The target is a carrier domain-containing protein from an unclassified Limnohabitans.

Target sequence: MELIKDNVRNQIASLLQEHMDIDPVLALQDTLFTELHKDFDSLSLLELQLLLEKEFEMEFDGLDRTAKMPTNVSEMADALIREHVLYLQRQAKKQIAKPDKSSESAAG

Starting nanobody (VHH), numbered sequentially along the chain, as is the target: QVQLQESGGGLVQAGGSLRLSCAASGNTVSNNGMGWYRQAPGKEREFVAAIYRRGFTYYADSVKGRFTISRDNAKNTVYLQMNSLKPEDTAVYYCASIPHGYWGQGTQVTVSS

In silico complex, binder last:
Amino acid sequence: MELIKDNVRNQIASLLQEHMDIDPVLALQDTLFTELHKDFDSLSLLELQLLLEKEFEMEFDGLDRTAKMPTNVSEMADALIREHVLYLQRQAKKQIAKPDKSSESAAG
Amino acid sequence: QVQLQESGGGLVQAGGSLRLSCAASGNTVSNNGMGWYRQAPGKEREFVAAIYRRGFTYYADSVKGRFTISRDNAKNTVYLQMNSLKPEDTAVYYCASIPHGYWGQGTQVTVSS
């Protein structure tokens, strides 16, 4: 199963049902989060982000500060995929225990 | 301790295929996301493909449709099937755990034109 928009949308709807009692059929119709749950706010988005980080075994540095906050399941799926790509790109470029030896005062 | 060992690299002509393997110690493959990264000479290391614990897969745009990541949990091994290889695919390929980034030592893939 590929990490694509439809699969991510289904996972988001499942998490919304499990943790916020939101009907997944309505969520998958891209109903606004605030219409699905009247108290949906920035804390609700943060909680959803943390659940998705655990689900996909990744770390987010946070949503792009210039991007609009997602308002429905499809927008959240698009944001997640974009953040995941950025995360993978950053991880690829990190010097993990870089191979340049501990002679650079990174005493071992 | 997690140990990752890549194999299956080599020299291949453009248009050819290779299959890389990543053997992991313990139950690492069944308990983690796993990925392939590559680094060409003089370039930064870049993401190639990932497979997650729940079975989702993800590919860099440059390899999508040509490469397939898979795993065998019983053998604690991850594979990268590489088809329609191009000279631009020449690199050292690394297996890694995701998100913690424990890396193997790499296997060289060279694609000649």
């Amino acid at each position: 199963m590929e990490l694509i928009k439809d699969n991510v949308r289904n996972q988001i709807a499942s998490l919304l049902q499990e943790h916020m009692d939101i009907d997944p059929v309505l969520a998958l119709q891209d109903t606004l989060f605030t219409e699905l749950h009247k108290d949906f706010d920035s804390l609700s988005l943060l909680e959803l982000q943390l659940l998705l980080e655990k689900e996909f075994e990744m770390e987010f540095d946070g949503l792009d500060r210039t991007a609009k906050m997602p308002t429905n399941v499809s927008e959240m799926a698009d944001a997640l995929i974009r953040e995941h790509v950025l995360y993978l790109q950053r991880q690829a470029k990190k010097q993990i225990a870089k191979p340049d030896k501990s002679s650079e005062s990174a005493a071992g | 301790q997690v140990q990752l060992q890549e194999s299956g690299g080599g020299l291949v002509q453009a248009g050819g295929s290779l299959r890389l393997s990543c053997a992991a110690s313990g139950n690492t493959v069944s308990n983690n996301g796993m990925g392939w990264y590559r680094q060409a000479p003089g370039k930064e290391r870049e993401f190639v493909a990932a497979i997650y614990r729940r079975g989702f897969t993800y590919y860099a745009d440059s390899v999508k449709g040509r490469f397939t990541i898979s795993r065998d949990n019983a053998k604690n091994t991850v594979y990268l099937q590489m088809n329609s290889l191009k000279p631009e695919d020449t690199a050292v390929y690394y297996c890694a755990s995701i998100p913690h980034g424990y890396w193997g030592q790499g296997t060289q893939v060279t694609v000649s034109s």

All structures and binding changes here come from computational prediction, and none is measured at the bench.

## Trial 1: Y52S

Following Y52S in the binder's CDR2, the complex shows greatly impaired predicted binding relative to the template, the best design so far and here the starting nanobody. Y52 lies against target H84, a helix residue, and hydrogen-bonds to it. With serine, the complex cannot be modelled reliably. Serine retains a hydroxyl but lacks the ring and its reach, which suggests that a hydroxyl alone is not enough here.

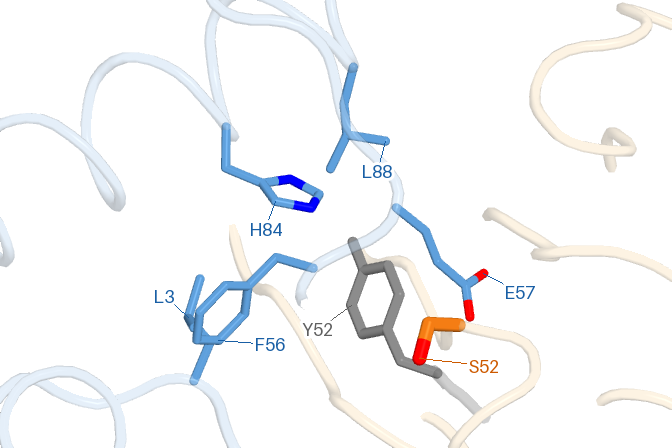
Y52S near target F56, E57 and H84, with the old side chain in gray, the new one in orange and target residues in blue. Here and below, any dashes link polar atoms that lie close in one sampled model; the text goes by what most predictions agree on, which may be fewer bonds.

## Trial 2: G33Y

The G33Y variant is set against the template, and its predicted binding is far inferior. G33, in CDR1, makes a backbone hydrogen bond to target E57. The tyrosine variant settles into no dependable binding arrangement. A large ring may not fit where the backbone comes this close to the target, or the loop may need glycine's flexibility.

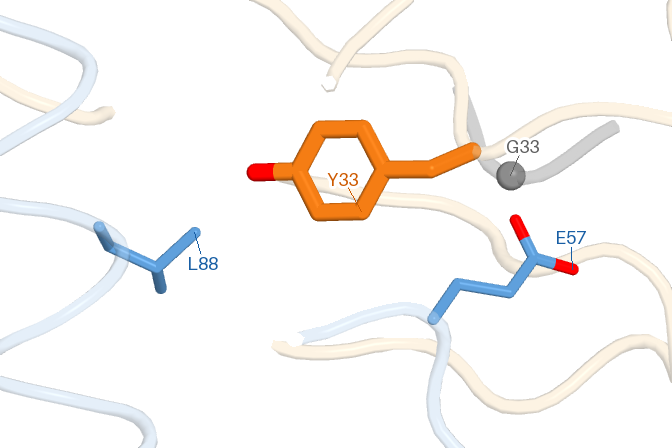
G33Y with target E57 and L88.

## Trial 3: Y52K

The Y52K variant, built from the template, is predicted to be the weaker binder. The replacement removes the tyrosine that rests on and hydrogen-bonds to target H84, and the lysine's own contacts are uncertain because the complex is poorly defined. Lysine has the length that serine lacks, but a flexible, charged chain is probably a poor substitute for a flat ring beside this histidine.

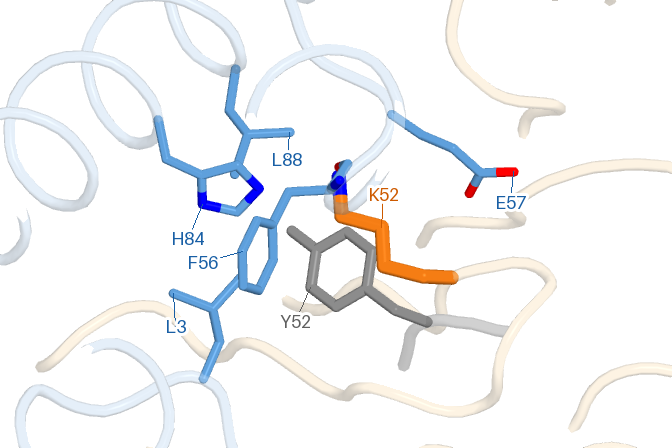
Y52K with target L3, F56, E57, H84 and L88.

## Trial 4: F56W

Following F56W in CDR2, the complex shows improved predicted binding. The binder's phenylalanine touches target M1 and target F56. Tryptophan keeps these partners, extends to target E2, L3, N7 and Q11, and hydrogen-bonds to target E55. Nearby, binder Y52 gains contact with target E57, and binder Y58 with target H84.

The larger indole seems to fill the space between the target's N-terminus and the helix carrying E55, and its NH is a hydrogen-bond donor that phenylalanine lacks. F56W enters the template.

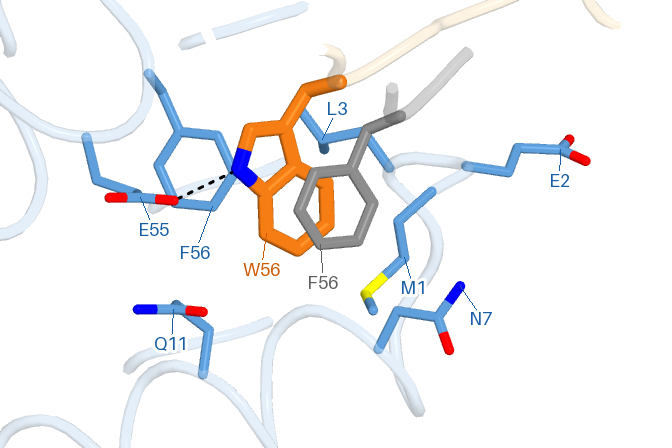
F56W among target M1, E2, L3, N7, Q11, E55 and F56.

## Trial 5: G55R

Set against the template, G55R gives inferior predicted binding. The backbone of this CDR2 position hydrogen-bonds to the backbone of target M1 both before and after the replacement. Arginine adds no contact, and the binder shifts on the target. The contacts do not explain the loss, though glycine may allow a loop shape that is less comfortable for arginine.

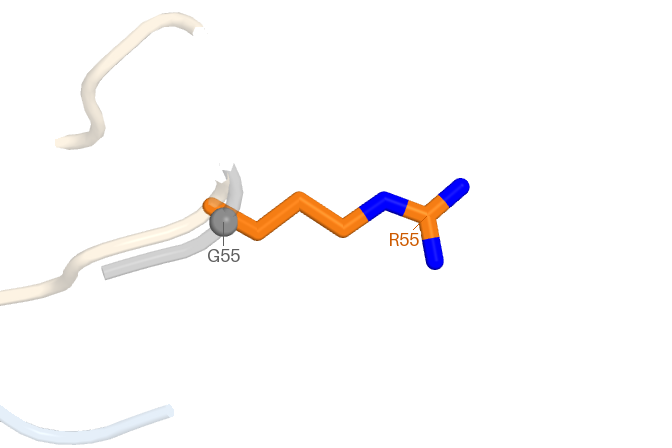
G55R, with no target residue close enough to be drawn.

## Trial 6: Y58K

Built from the template, the Y58K variant is by far the weaker binder in the prediction. Y58, in CDR2, covers target L3, H84, V85 and L88. Lysine still reaches L3 and H84 but loses V85 and L88, and a new backbone hydrogen bond from binder R54 to target E57 does not compensate. This patch is mostly hydrophobic, so partly uncovering it and placing a charge beside it is the likely cost.

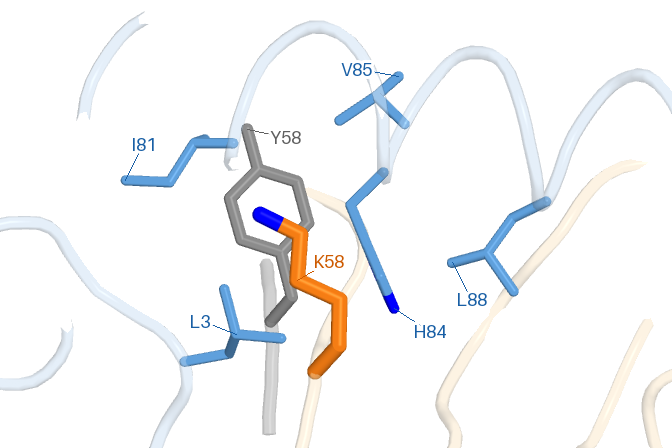
Y58K with target L3, H84, V85 and L88.

## Trial 7: T57R

Following T57R in CDR2, predicted binding is essentially unchanged. Threonine and arginine make the same backbone-to-backbone hydrogen bonds with target M1 and L3, and arginine forms no salt bridge with the neighboring target E2. Binder Y52 exchanges its contact with target E57 for one with target M58. Because the pairing uses main-chain atoms, it can plausibly survive a very different side chain. The template keeps T57.

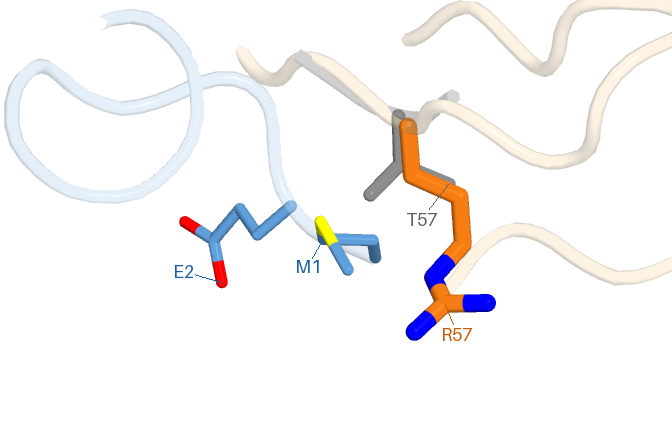
T57R beside target M1 and E2.

## Trial 8: W56I

Compared with the template, W56I is computed to have inferior binding. Isoleucine holds on to target M1, L3 and F56 but gives up target E2, N7 and Q11 and the hydrogen bond to target E55. Binder Y58 also loses target H84, while binder E44 and R45 in the framework gain contacts with target K93 and A92, respectively. Hydrophobicity alone appears insufficient at position 56, where tryptophan offers both breadth and a polar group.

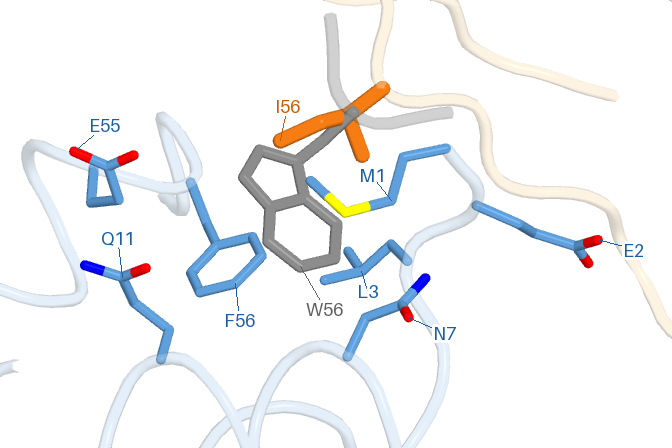
W56I with target M1, L3, N7, Q11, E55 and F56.

## Trial 9: T57Y

The T57Y variant, made from the template, is expected to be the stronger binder. The backbone hydrogen bonds to target M1 and L3 persist, and the new ring lies against target M1 and E2. Binder R54 also gains a backbone hydrogen bond to target E57. Unlike arginine, tyrosine adds side-chain packing to the main-chain pairing, which may steady the target's N-terminus in this design. T57Y joins F56W in the template.

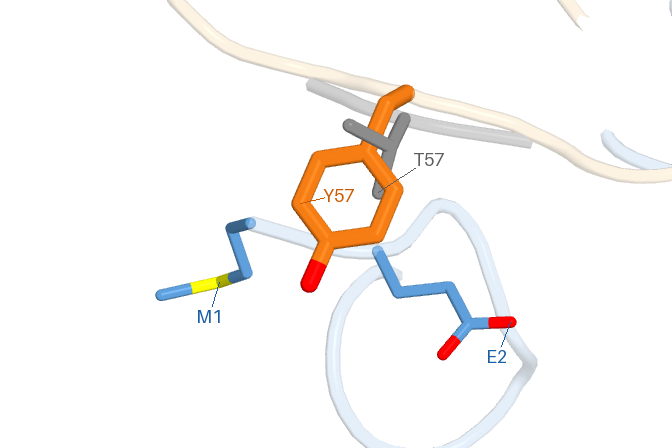
T57Y beside target M1 and E2.

## Trial 10: Y52H

Following Y52H, the modelled complex shows about the same binding. Histidine preserves both the packing and the hydrogen bond with target H84 but does not reach target E57. Binder R53 and R54 also lose some contact with target E57, and binder Y37 trades packing on target Q91 for a hydrogen bond to the backbone of target L88.

Taken with the serine and lysine results, this suggests that an aromatic ring against target H84 is the important feature. The template retains Y52.

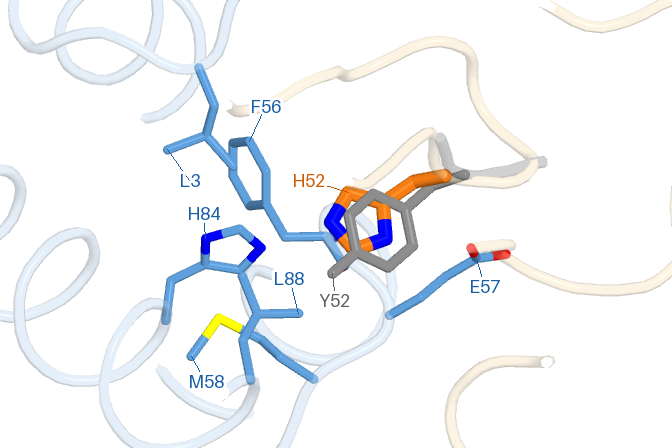
Y52H with target F56, E57, M58, H84 and L88.

## Trial 11: Y102N

The Y102N variant is set against the template, and their predicted binding is indistinguishable. Y102, in CDR3, touches target A107, whereas asparagine has no consistent partner. That alanine sits near the very end of the target chain, probably in a mobile tail, so the contact may be worth little. The replacement is not carried forward.

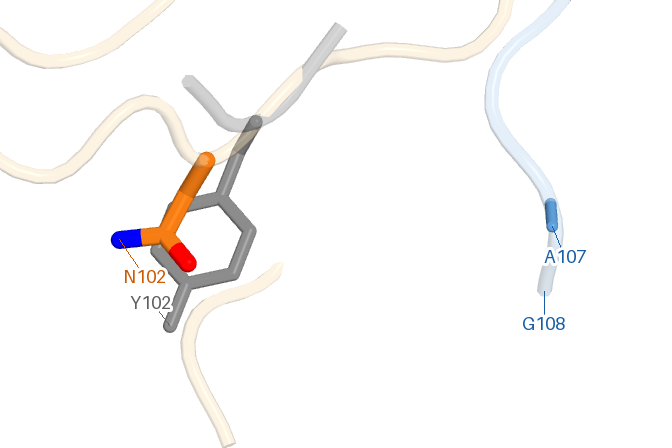
Y102N near target A107 and G108.

## Trial 12: Y57P

Built from the template, Y57P is predicted to be a much weaker binder. Y57 pairs its backbone with target M1 and L3 and rests its ring on target M1 and E2. With proline, no trustworthy arrangement of the complex emerges. Proline has no backbone NH to donate and restricts the main chain, so it probably breaks the pairing that threonine, arginine and tyrosine all support.

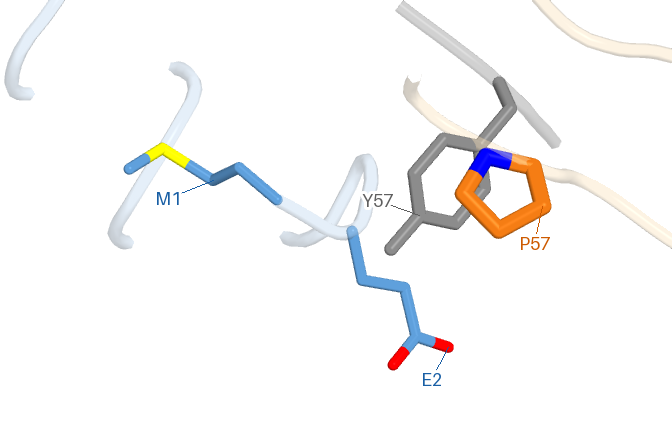
Y57P beside target M1 and E2.

## Trial 13: Y58L

Following Y58L, the complex shows improved computed binding. Leucine keeps target L3 and L88 while releasing target H84 and V85. Around it, binder A50 and I98 come into contact with target L88, and binder R54 packs against target E57.

A compact hydrophobic side chain may let the binder close more snugly around target L88. Lysine and leucine both lose target V85, so the difference between them more likely lies in charge and in keeping hold of target L88. The template now carries F56W, T57Y and Y58L.

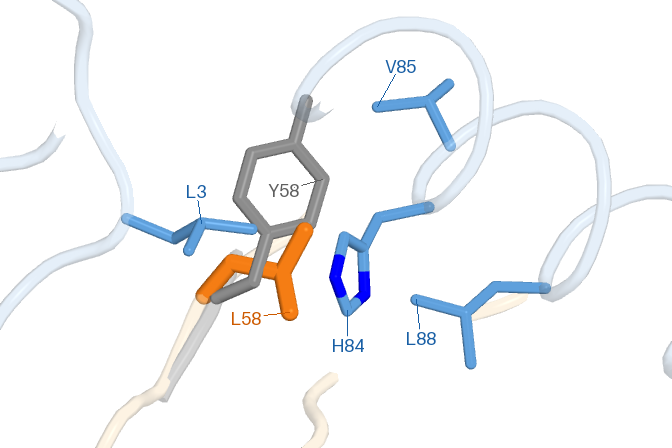
Y58L with target L3, H84, V85 and L88.

## Trial 14: N31D

Set against the template, N31D shows no clear difference in predicted binding. Neither asparagine nor aspartate at this CDR1 position has a lasting contact with the target. The added negative charge apparently has little to attract or repel, and the template keeps N31.

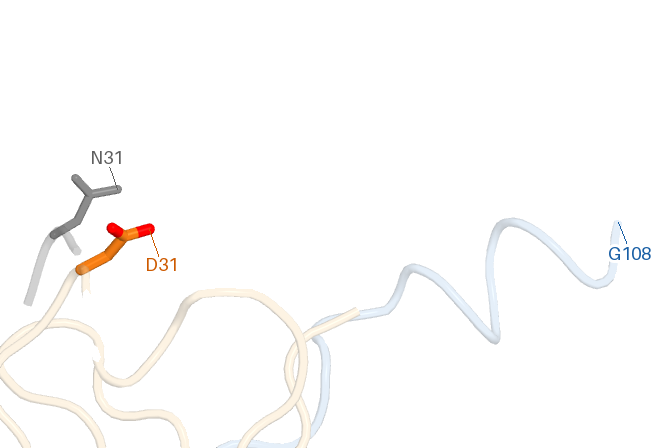
N31D with target G108.

## Trial 15: I98A

The I98A variant, built from the template, is much the weaker binder in the model. I98, in CDR3, packs against target L88, and alanine makes no regular contact. The binder shifts, Y37 and S97 of the binder lose their hydrogen bonds to target Q91, and binder L58 loses target L3. Isoleucine seems to act as a hydrophobic brace that keeps the surrounding contacts aligned.

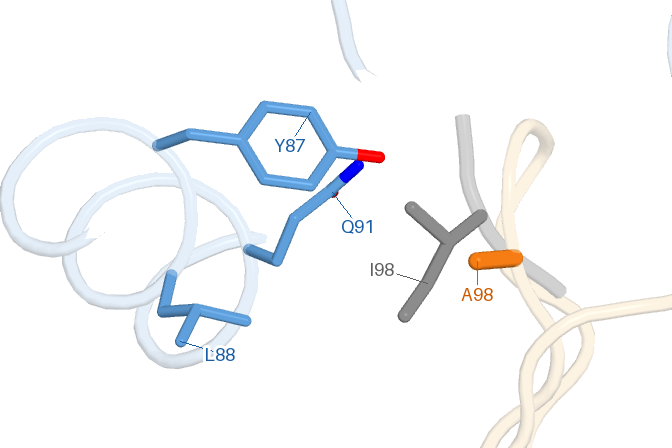
I98A with target Y87, L88 and Q91.

## Trial 16: W56F

Following W56F, which restores the starting residue, predicted binding is greatly impaired. Phenylalanine touches only target M1, L3 and F56. It loses tryptophan's contacts with target E2, N7, V8 and Q11 and the hydrogen bond to target E55, and new packing between binder E44 and target K93 does not make up for them. The preference for tryptophan thus holds after positions 57 and 58 have changed, and aromaticity alone does not seem to account for it.

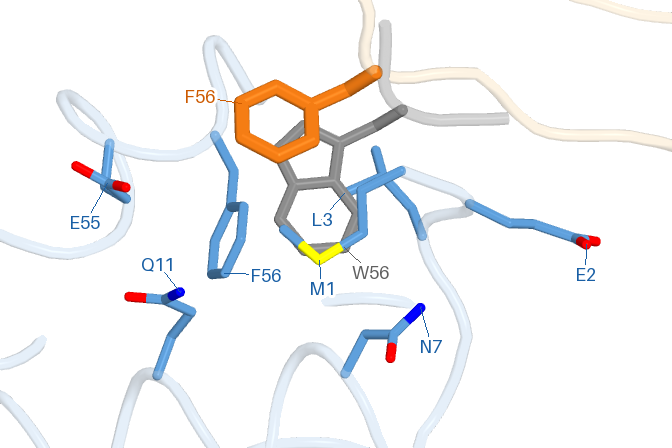
W56F among target M1, E2, L3, N7, Q11, E55 and F56.

## Trial 17: Y52A

Compared with the template, Y52A has far inferior predicted binding. Here Y52 lies against target E57 and H84, while alanine only grazes target F56 and E57. The binder moves: its W56 loses target V8, its L58 loses target L3, and its Y37 hydrogen-bonds to the backbone of target L88 instead of to target Q91. As with serine, a small side chain probably leaves a gap where the ring helps seat CDR2.

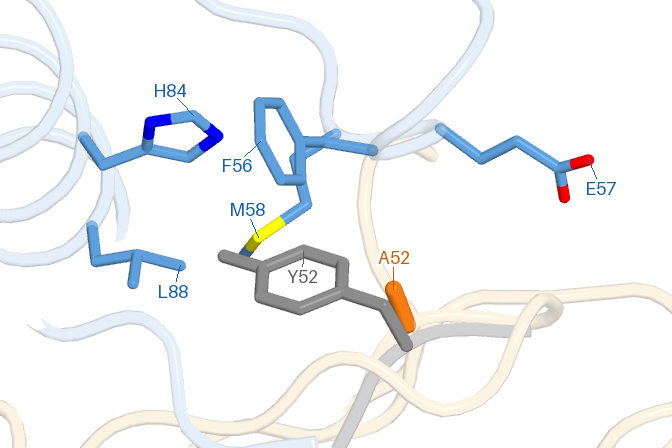
Y52A with target F56, E57, M58, H84 and L88.

## Trial 18: Y57T

The Y57T variant, another return to a starting residue, is predicted to be neither stronger nor weaker than the template. Threonine keeps the backbone hydrogen bonds to target M1 and L3 but loses the ring's packing on target M1 and E2. Meanwhile, binder L58 picks up target H84 and V85, which may offset the loss. The benefit of tyrosine therefore seems to depend on its neighbors, appearing beside binder Y58 but not clearly beside L58. The template keeps Y57.

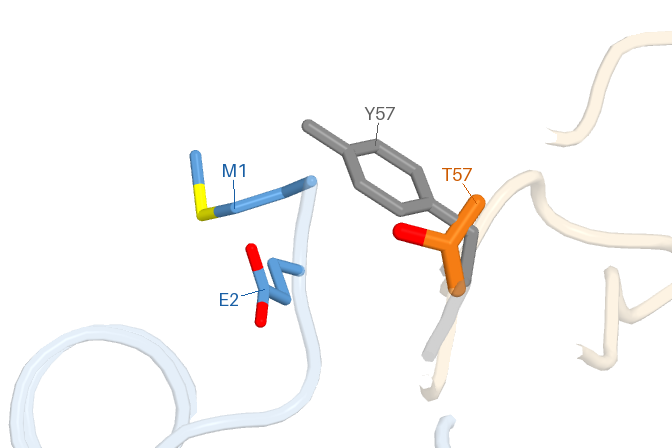
Y57T beside target M1 and E2.

## The best design

The best design carries F56W, T57Y and Y58L, all in CDR2. Its predicted binding is far better than that of the starting nanobody, and its interface is modelled with confidence.

Final sequence: QVQLQESGGGLVQAGGSLRLSCAASGNTVSNNGMGWYRQAPGKEREFVAAIYRRGWYLYADSVKGRFTISRDNAKNTVYLQMNSLKPEDTAVYYCASIPHGYWGQGTQVTVSS

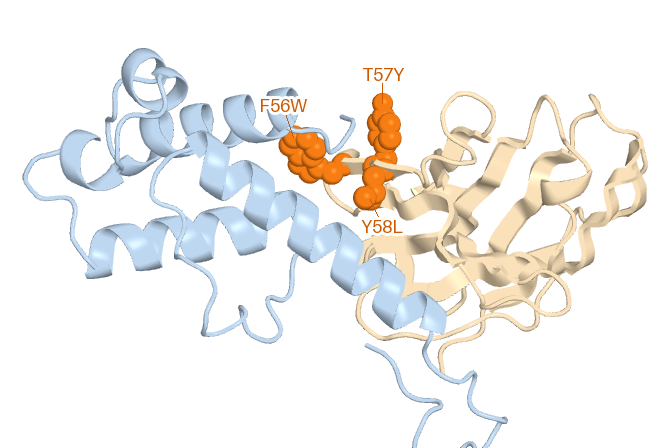
The whole final complex, with the target in pale blue, the binder in pale orange and the side chains that differ from the start as orange spheres.

## What the target wants from a binder

The predictions favor a binder whose CDR2 pairs backbone to backbone with the target's N-terminus while hydrophobic side chains surround target L88. At binder position 56 they favor tryptophan, which spans the target's N-terminal residues and F56 and hydrogen-bonds to target E55. Position 57 needs a backbone able to bond with target M1 and L3, and its side chain matters less. Position 52 calls for an aromatic ring, tyrosine or histidine, against target H84. Leucine at 58 and isoleucine at 98 suit target L88, which binder F47 and A50 also touch.

Polar contacts border this core in the final model. Binder R53 and R54 engage target E57, R54 forms a salt bridge with target E55, Y37 and S97 hydrogen-bond to target Q91, and E44 forms a salt bridge with target K93. None of these binder residues is replaced in a trial, so their individual worth is unknown.

The predictions disfavor small side chains at binder positions 52 and 98, lysine at 52 or 58, phenylalanine or isoleucine at 56, proline at 57, and the bulky replacements tried for the glycines at 33 and 55. The replacements at 31 and 102 make little predicted difference.